Scientist: The target is a 4'-phosphopantetheinyl transferase domain-containing protein from Bacillaceae.

Target sequence: MKVEIQDLWDNLVFHYEQTEEFQLIILDNKKVEYMWDNYNTSLLKILHKKDLQYATSNGRFIERIGARLAVKLAYNKFYPKENLTDIFIQSDTRGAPSLWYQTHEIKHVVISLTHIPNYSGACLHSINSF

Starting minibinder: MVEKLDEILEELDKGNRKGVLKKILMYLPAFLKDKRYRKYVDVLANIAAQLIAGGIITGELPEEEAKKKFEEFKKIVEETKKEVAEIEQ

Structure prediction before any mutation:
């Protein structure tokens, strides 16, 4: 299944900062909402079912979807060959989010989520596991 | 980490909008890398996001509102500093 990542970037990303190991990405939730309401097939091509389940069951659907999209778009910049629908965000019992593939935590990328009115944000950092 | 937060507070005290953002972005990776400080990333990233998306860097937010936001950020960073100082004790 072909995914048009550049179109998602052009439509959704409000701001992006990058160094060698660190990313800050901010998405415009009004644009996320517009895309979801009018043509969500593009979003469904990169969202995992667990991302959708979380956003549906927790309220603030657009903010939750926006945060997931933010992480995935930033992740794609460093890992462009990986299929984004195969990864998902899961929080531990204290609410700390992490990135997962199937039953395995992706430990080489640490994430943090943030929200402000009308925007969803994420920070990502690559780390070396020892 | 206390010294890094002091640098951010210094920029906040000066009203240096771009300087606050620069220091936060410079030091966020250090907080994210270290499990002891990782929980403060959310707080600092929120301040950065408000600076960027809230019209403070661009000047779109009226000066009075921007000053109120800076006082809020200062309180947040001061509280973060107290908690970080206890960890480093």
């Amino acid at each position: 299944m072909k995914v048009e990542i550049q179109d998602l970037w052009d439509n959704l990303v409000f701001h992006y900062e990058q160094t060698e190991e660190f990313q800050l990405i901010i998405l415009d939730n009004k644009k996320v909402e517009y895309m979801w309401d009018n043509y969500n097939t593009s979003l469904l091509k990169i969202l995992h079912k667990k991302d959708l389940q979380y956003a549906t069951s927790n309220g603030r659907f657009i903010e939750r979807i926006g945060a997931r999209l933010a992480v995935k778009l930033a992740y794609n910049k460093f890992y462009p060959k990986e299929n984004l629908t195969d990864i998902f965000i899961q929080s531990d019992t204290r609410g700390a989010p992490s990135l997962w593939y199937q039953t395995h935590e992706i430990k080489h990328v640490v994430i943090s989520l943030t929200h402000i009115p009308n925007y969803s944000g994420a920070c990502l950092h690559s780390i070396n596991s020892f | 980490m206390v010294e890094k937060l002091d640098e951010i507070l210094e920029e906040l005290d000066k009203g240096n909008r771009k300087g606050v953002l620069k220091k936060i972005l410079m030091y966020l990776p250090a907080f994210l890398k270290d499990k002891r400080y990782r929980k403060y990333v959310d707080v600092l990233a929120n301040i950065a996001a408000q600076l960027i998306a809230g019209g403070i860097i661009t000047g779109e937010l009226p000066e009075e509102e921007a000053k109120k936001k800076f006082e809020e950020f200062k309180k947040i960073v001061e509280e973060t500093k107290k908690e970080v100082a206890e960890i480093e004790q």

Colleague: All structures and outcomes here are model predictions, so experiments might show something different.

Scientist: The first trial is A53V in the binder's third helix. What happens?

Colleague: It ranks far higher and becomes the best design so far. Alanine touches the target's F14 and Y119, while valine also reaches I116, probably filling a hydrophobic gap. The binder's A49 loses its packing against I116, and its D42 switches from hydrogen bonding with the target's S112 to bonding with T114.

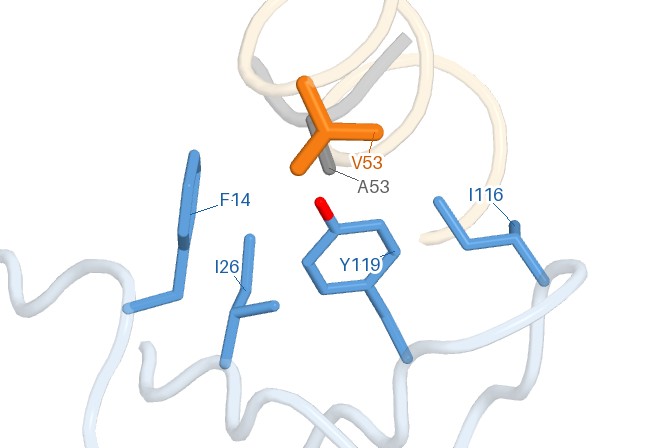
A53V beside target F14, I26, I116 and Y119, with the old side chain gray, the new one orange and target residues blue. Here and below, any dashes link polar atoms that lie close in one sampled model; some don't hold up in repeat predictions, and the text doesn't count them.

Scientist: With that valine in place, what about L28I/K33T/V53L?

Colleague: Predicted affinity is much lower. All three positions keep their target partners, but the binder's N46 loses a hydrogen bond to the target's T114, and its I52 leaves the target's I26. Leucine may be too long at 53, though the three edits cannot be judged separately.

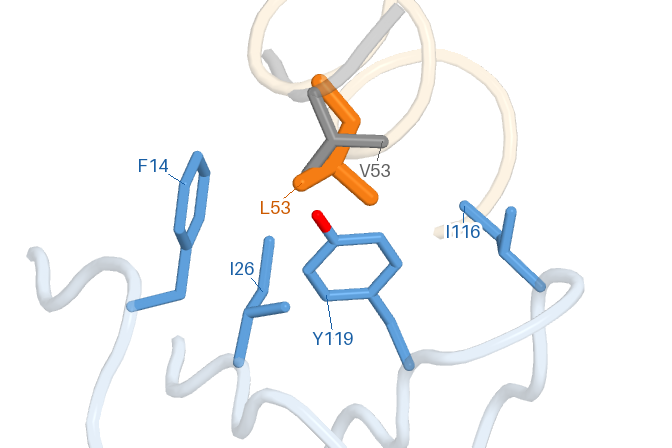
V53L with target F14, I26, I116 and Y119.

Scientist: And A49L, on the same helix as V53?

Colleague: That is far inferior by the score. Alanine only grazes the target's I26 and I116, whereas leucine rests against both and H115. However, the binder's D42 trades its bonds to T114 for one to S112, and its L25 leaves the target's E17. With V53 one turn away, the extra bulk may shift the helix.

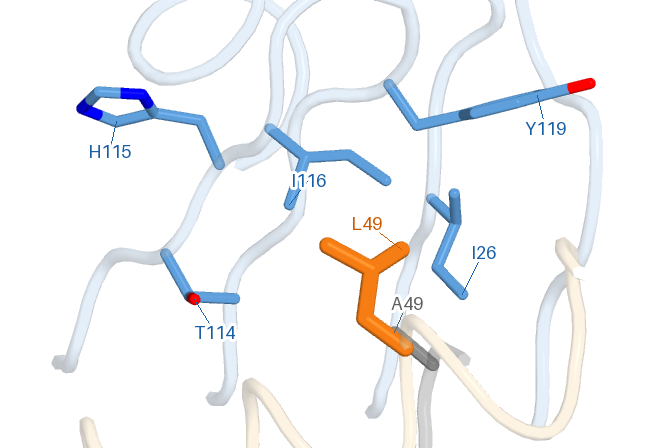
A49L among target I26, T114, H115, I116 and Y119.

Scientist: How does N46H fare?

Colleague: It is much less likely to bind, by the model. The binder's asparagine, also on the third helix, hydrogen bonds to the target's T114 and the backbone of H115. Histidine makes neither bond and just leans on I116, while the binder's D42 also loses T114. The ring apparently cannot reproduce the small amide's geometry.

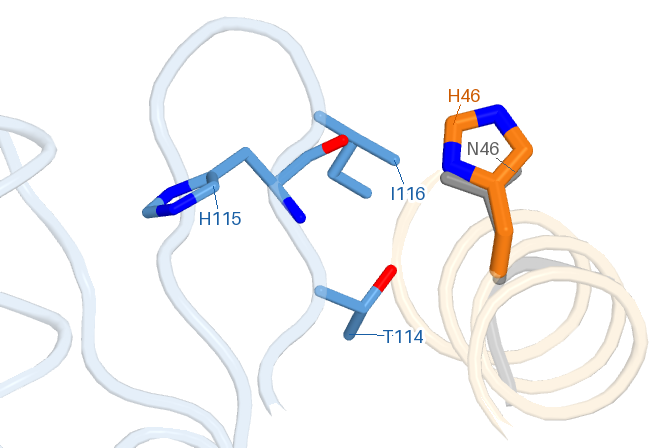
N46H next to target T114, H115 and I116.

Scientist: What does A45Q do, one position earlier?

Colleague: It ranks far lower. The binder's alanine sits against the target's T114, and with glutamine the model cannot place the binder reliably. There are no new contacts to interpret, but I suspect a long side chain has no room there.

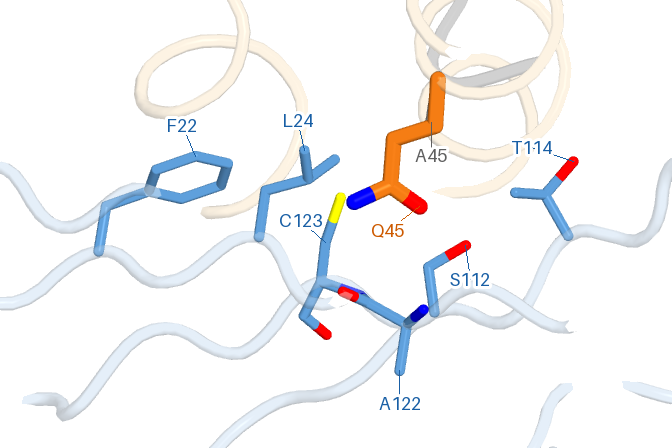
A45Q laid onto the earlier design's pose, with target F22, L24, S112, T114, A122 and C123.

Scientist: Suppose the trial is L28F/A45N/N46D.

Colleague: Predicted affinity falls sharply, and the binding arrangement is uncertain. The edits enlarge the binder's L28, which lay against the target's F22, enlarge A45, and replace the N46 amide with a charged group that cannot ordinarily donate a hydrogen bond. Any of these could be responsible.

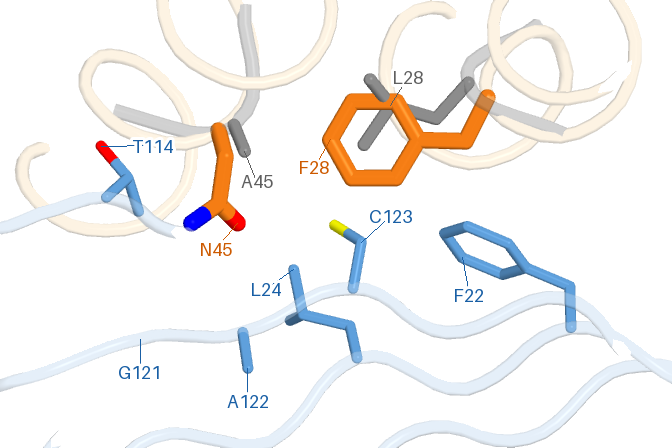
A45N and L28F laid onto the earlier design's pose, with target F22, L24, T114, G121 and C123.

Scientist: What about L32H/V41I/D42Y?

Colleague: This is far inferior by the score, with no dependable placement of the binder. Its L32, on the second helix, had nestled among the target's F22, V110, I111, C123, L124 and H125. Its V41 had touched S112 and C123, and its D42 had bonded to T114. A polar ring in that largely hydrophobic patch could be costly, but two other side chains grow as well.

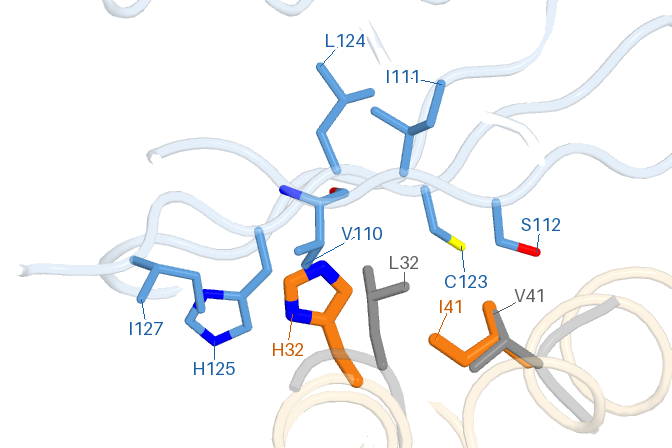
L32H and V41I laid onto the earlier design's pose, near target V110, I111, S112, C123, L124 and H125.

Scientist: How does N46Y compare with the best design so far?

Colleague: It ranks far lower. Like histidine, tyrosine lies against the target's I116 and gives up the bonds to T114 and the H115 backbone. The binder's D42 also loses its side-chain bond to T114, gaining one to S112. Both results suggest that ring packing is a poor substitute for asparagine's hydrogen bonds.

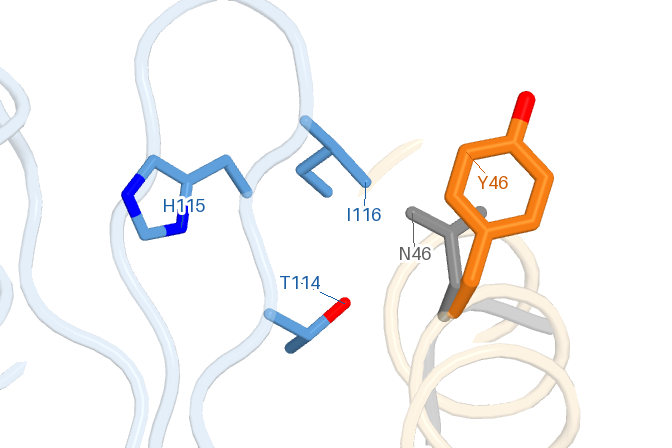
N46Y beside target T114, H115 and I116.

Scientist: And T58S, in a binder loop?

Colleague: The model finds it less likely to bind, though the drop is more moderate. Neither threonine nor serine has a lasting contact with the target, so the interface does not explain this result.

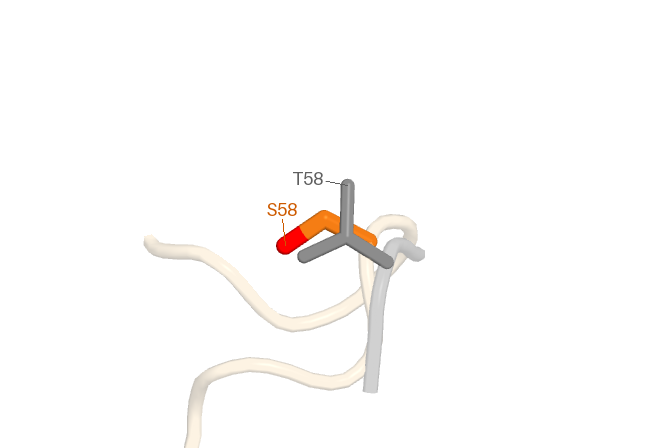
T58S, with no target residue close enough to be drawn.

Scientist: What does V41I do by itself?

Colleague: Predicted affinity is much lower. Valine fits against the target's S112 and C123, but isoleucine only brushes S112. The binder's L32 also loses the target's C123 and L124, and its D42 loses a backbone bond to T114. One extra carbon seems enough to disturb the neighboring packing.

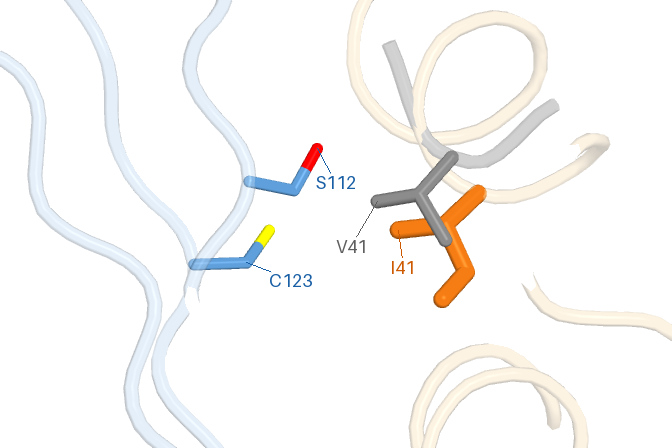
V41I with target S112 and C123.

Scientist: What about P29V in the second helix?

Colleague: By the score it is far inferior. Valine keeps proline's contact with the target's F22 and adds H125, so the contacts offer no explanation. Proline may help set the shape of this helix.

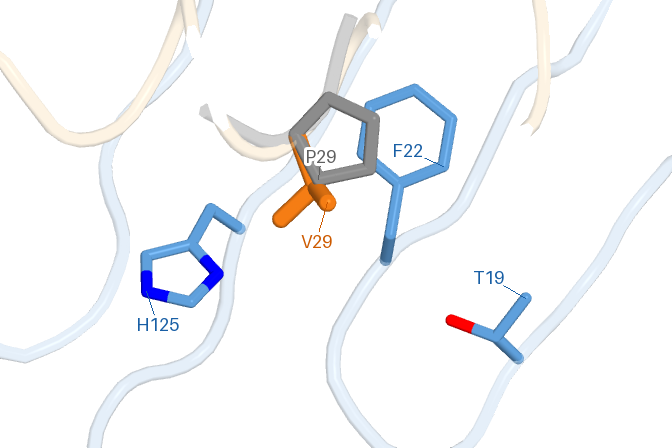
P29V near target T19, F22 and H125.

Scientist: How does A45V turn out?

Colleague: It ranks far lower. Valine still touches the target's T114 and reaches C123, but the binder's V41 loses C123, its L25 loses E17, and its D42 loses the backbone bond to T114. Together with the glutamine result, this suggests that position 45 has little room for anything beyond alanine.

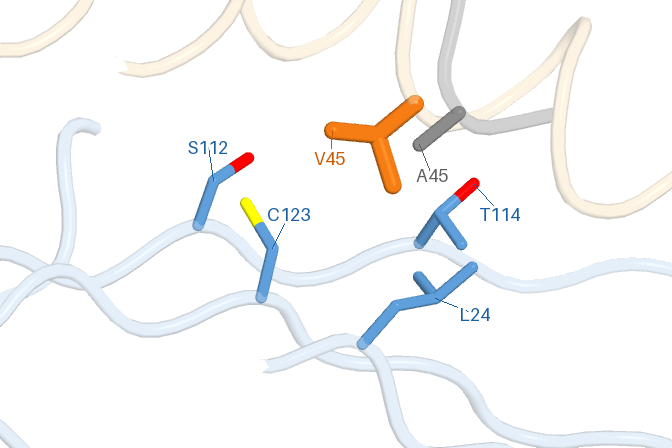
A45V among target L24, S112, T114 and C123.

Scientist: And V41Q/D42L/N46I together?

Colleague: That design is much less likely to bind, by the model, which finds no trustworthy arrangement for it. The binder's snug valine becomes long and polar, while two side chains that bonded to the target's T114 become hydrophobic. Reversing that pattern plausibly mismatches the strand, though no single edit can be blamed.

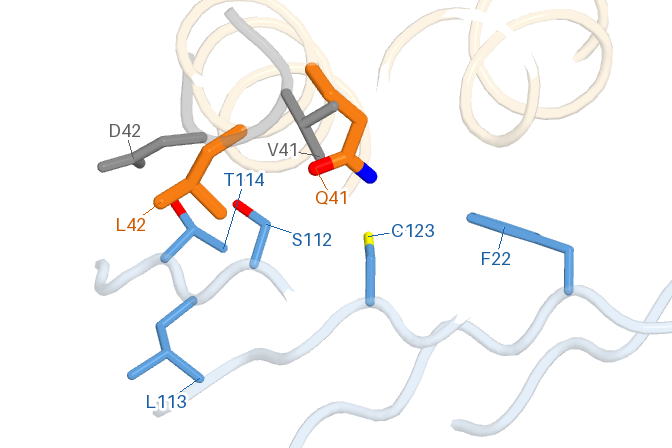
D42L and V41Q laid onto the earlier design's pose, with target F22, S112, L113, T114 and C123.

Scientist: What happens with K22E/A49L/V53A?

Colleague: It ranks higher and replaces A53V as the best design so far. The binder's L49 now lies against the target's I26, T114, H115 and I116, while the restored A53 keeps F14 and Y119 but releases I116. The binder's D42 leaves T114 for a backbone bond to S112.

Since A49L scores poorly alongside V53, I infer that positions 49 and 53 share space around the target's I116, with room for only one to grow. Binder position 22 makes no persistent target contact with either residue, but its charge reversal could still contribute.

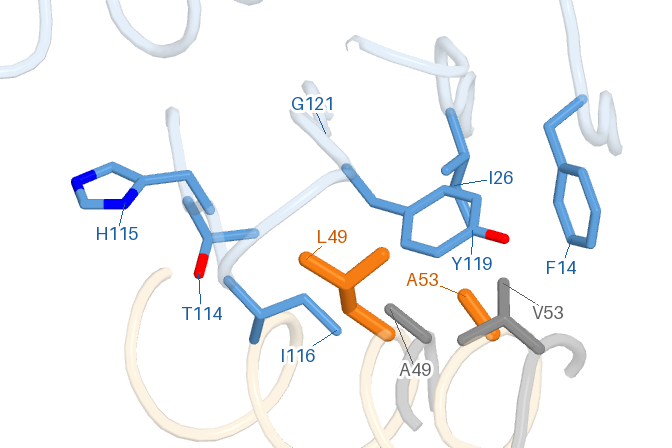
V53A and A49L with target F14, I26, T114, H115, I116, Y119 and G121.

Scientist: Building on that design, what does M26L do?

Colleague: Predicted affinity is about the same, so methionine stays. This second-helix position has no regular contact with the target before or after, which fits its tolerance of a similar hydrophobic residue.

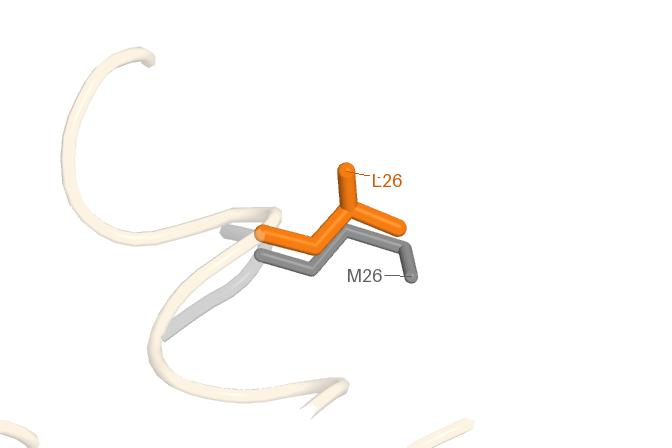
M26L, with no target residue near enough to be drawn.

Scientist: What about L32Q?

Colleague: It is far inferior by the score. Glutamine hydrogen bonds to the target's S112 and the backbones of V110 and C123, and still touches H125. But leucine's packing against F22, I111 and L124 disappears, as does the backbone bond from the binder's D42 to S112. The new bonds probably cannot repay the lost hydrophobic contact and the cost of taking an amide out of water.

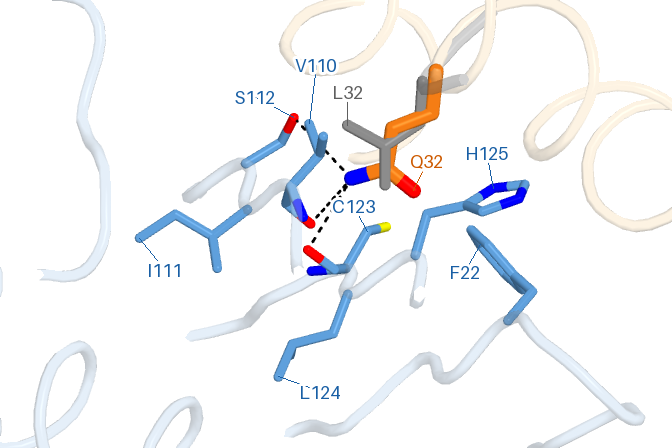
L32Q among target F22, V110, I111, S112, C123, L124 and H125.

Scientist: And K39Y in the third helix?

Colleague: It ranks about level, and lysine is kept. Tyrosine removes a positive charge near the target's R94, hydrogen bonds to D92, and rests on D92, R94 and A96. The binder's D42 exchanges its backbone bond to S112 for side-chain bonds to S112 and the L113 backbone, while its R38 and V41 lose the target's V110 and C123, respectively. The gains and losses may cancel.

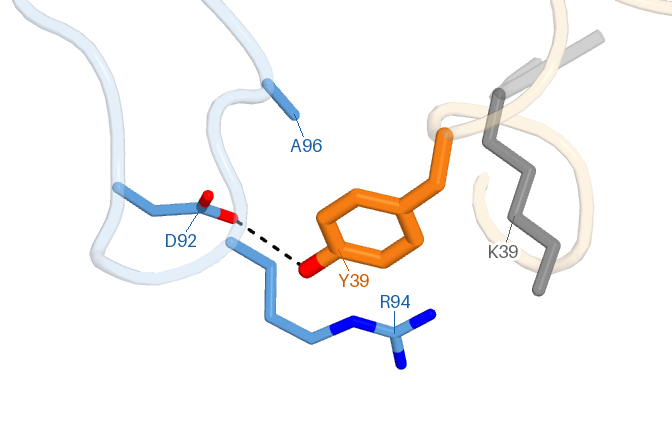
K39Y beside target D92, R94 and A96.

Scientist: Which design is best overall?

Colleague: The one that differs from the start by K22E/A49L, with alanine back at 53. It ranks far higher than the starting design, and its interface is predicted with confidence.

Final sequence: MVEKLDEILEELDKGNRKGVLEKILMYLPAFLKDKRYRKYVDVLANIALQLIAGGIITGELPEEEAKKKFEEFKKIVEETKKEVAEIEQ

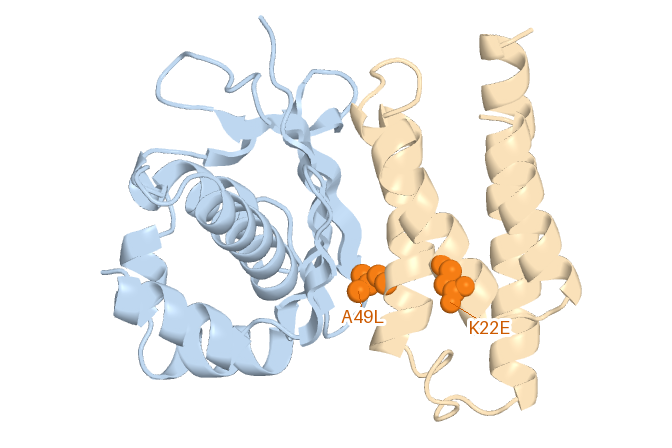
The final complex, with the target pale blue, the binder pale orange and side chains that differ from the start as orange spheres.

Scientist: So what does this target want from a binder?

Colleague: The predictions favor two helices fitted closely against its strands. On the binder's second helix, L28 and P29 cover the target's F22, and hydrophobic L32 fills the patch around F22, V110 and L124. On the third, V41 and A45 should stay compact, and N46 supplies an amide for the target's T114 and H115 backbone. The binder's D42 bonds to the same strand with varying partners, though it is never edited alone.

Further along, the binder's I52 meets the target's H15 and I26. The target's I116 region favors one larger hydrophobic residue at binder position 49 or 53, with L49 and A53 in the best design. Avoid enlarging both, adding bulk at 41 or 45, putting rings at 46, making 32 polar, or swapping P29 for valine. Extra contacts alone do not raise predicted affinity, especially when they displace those already there.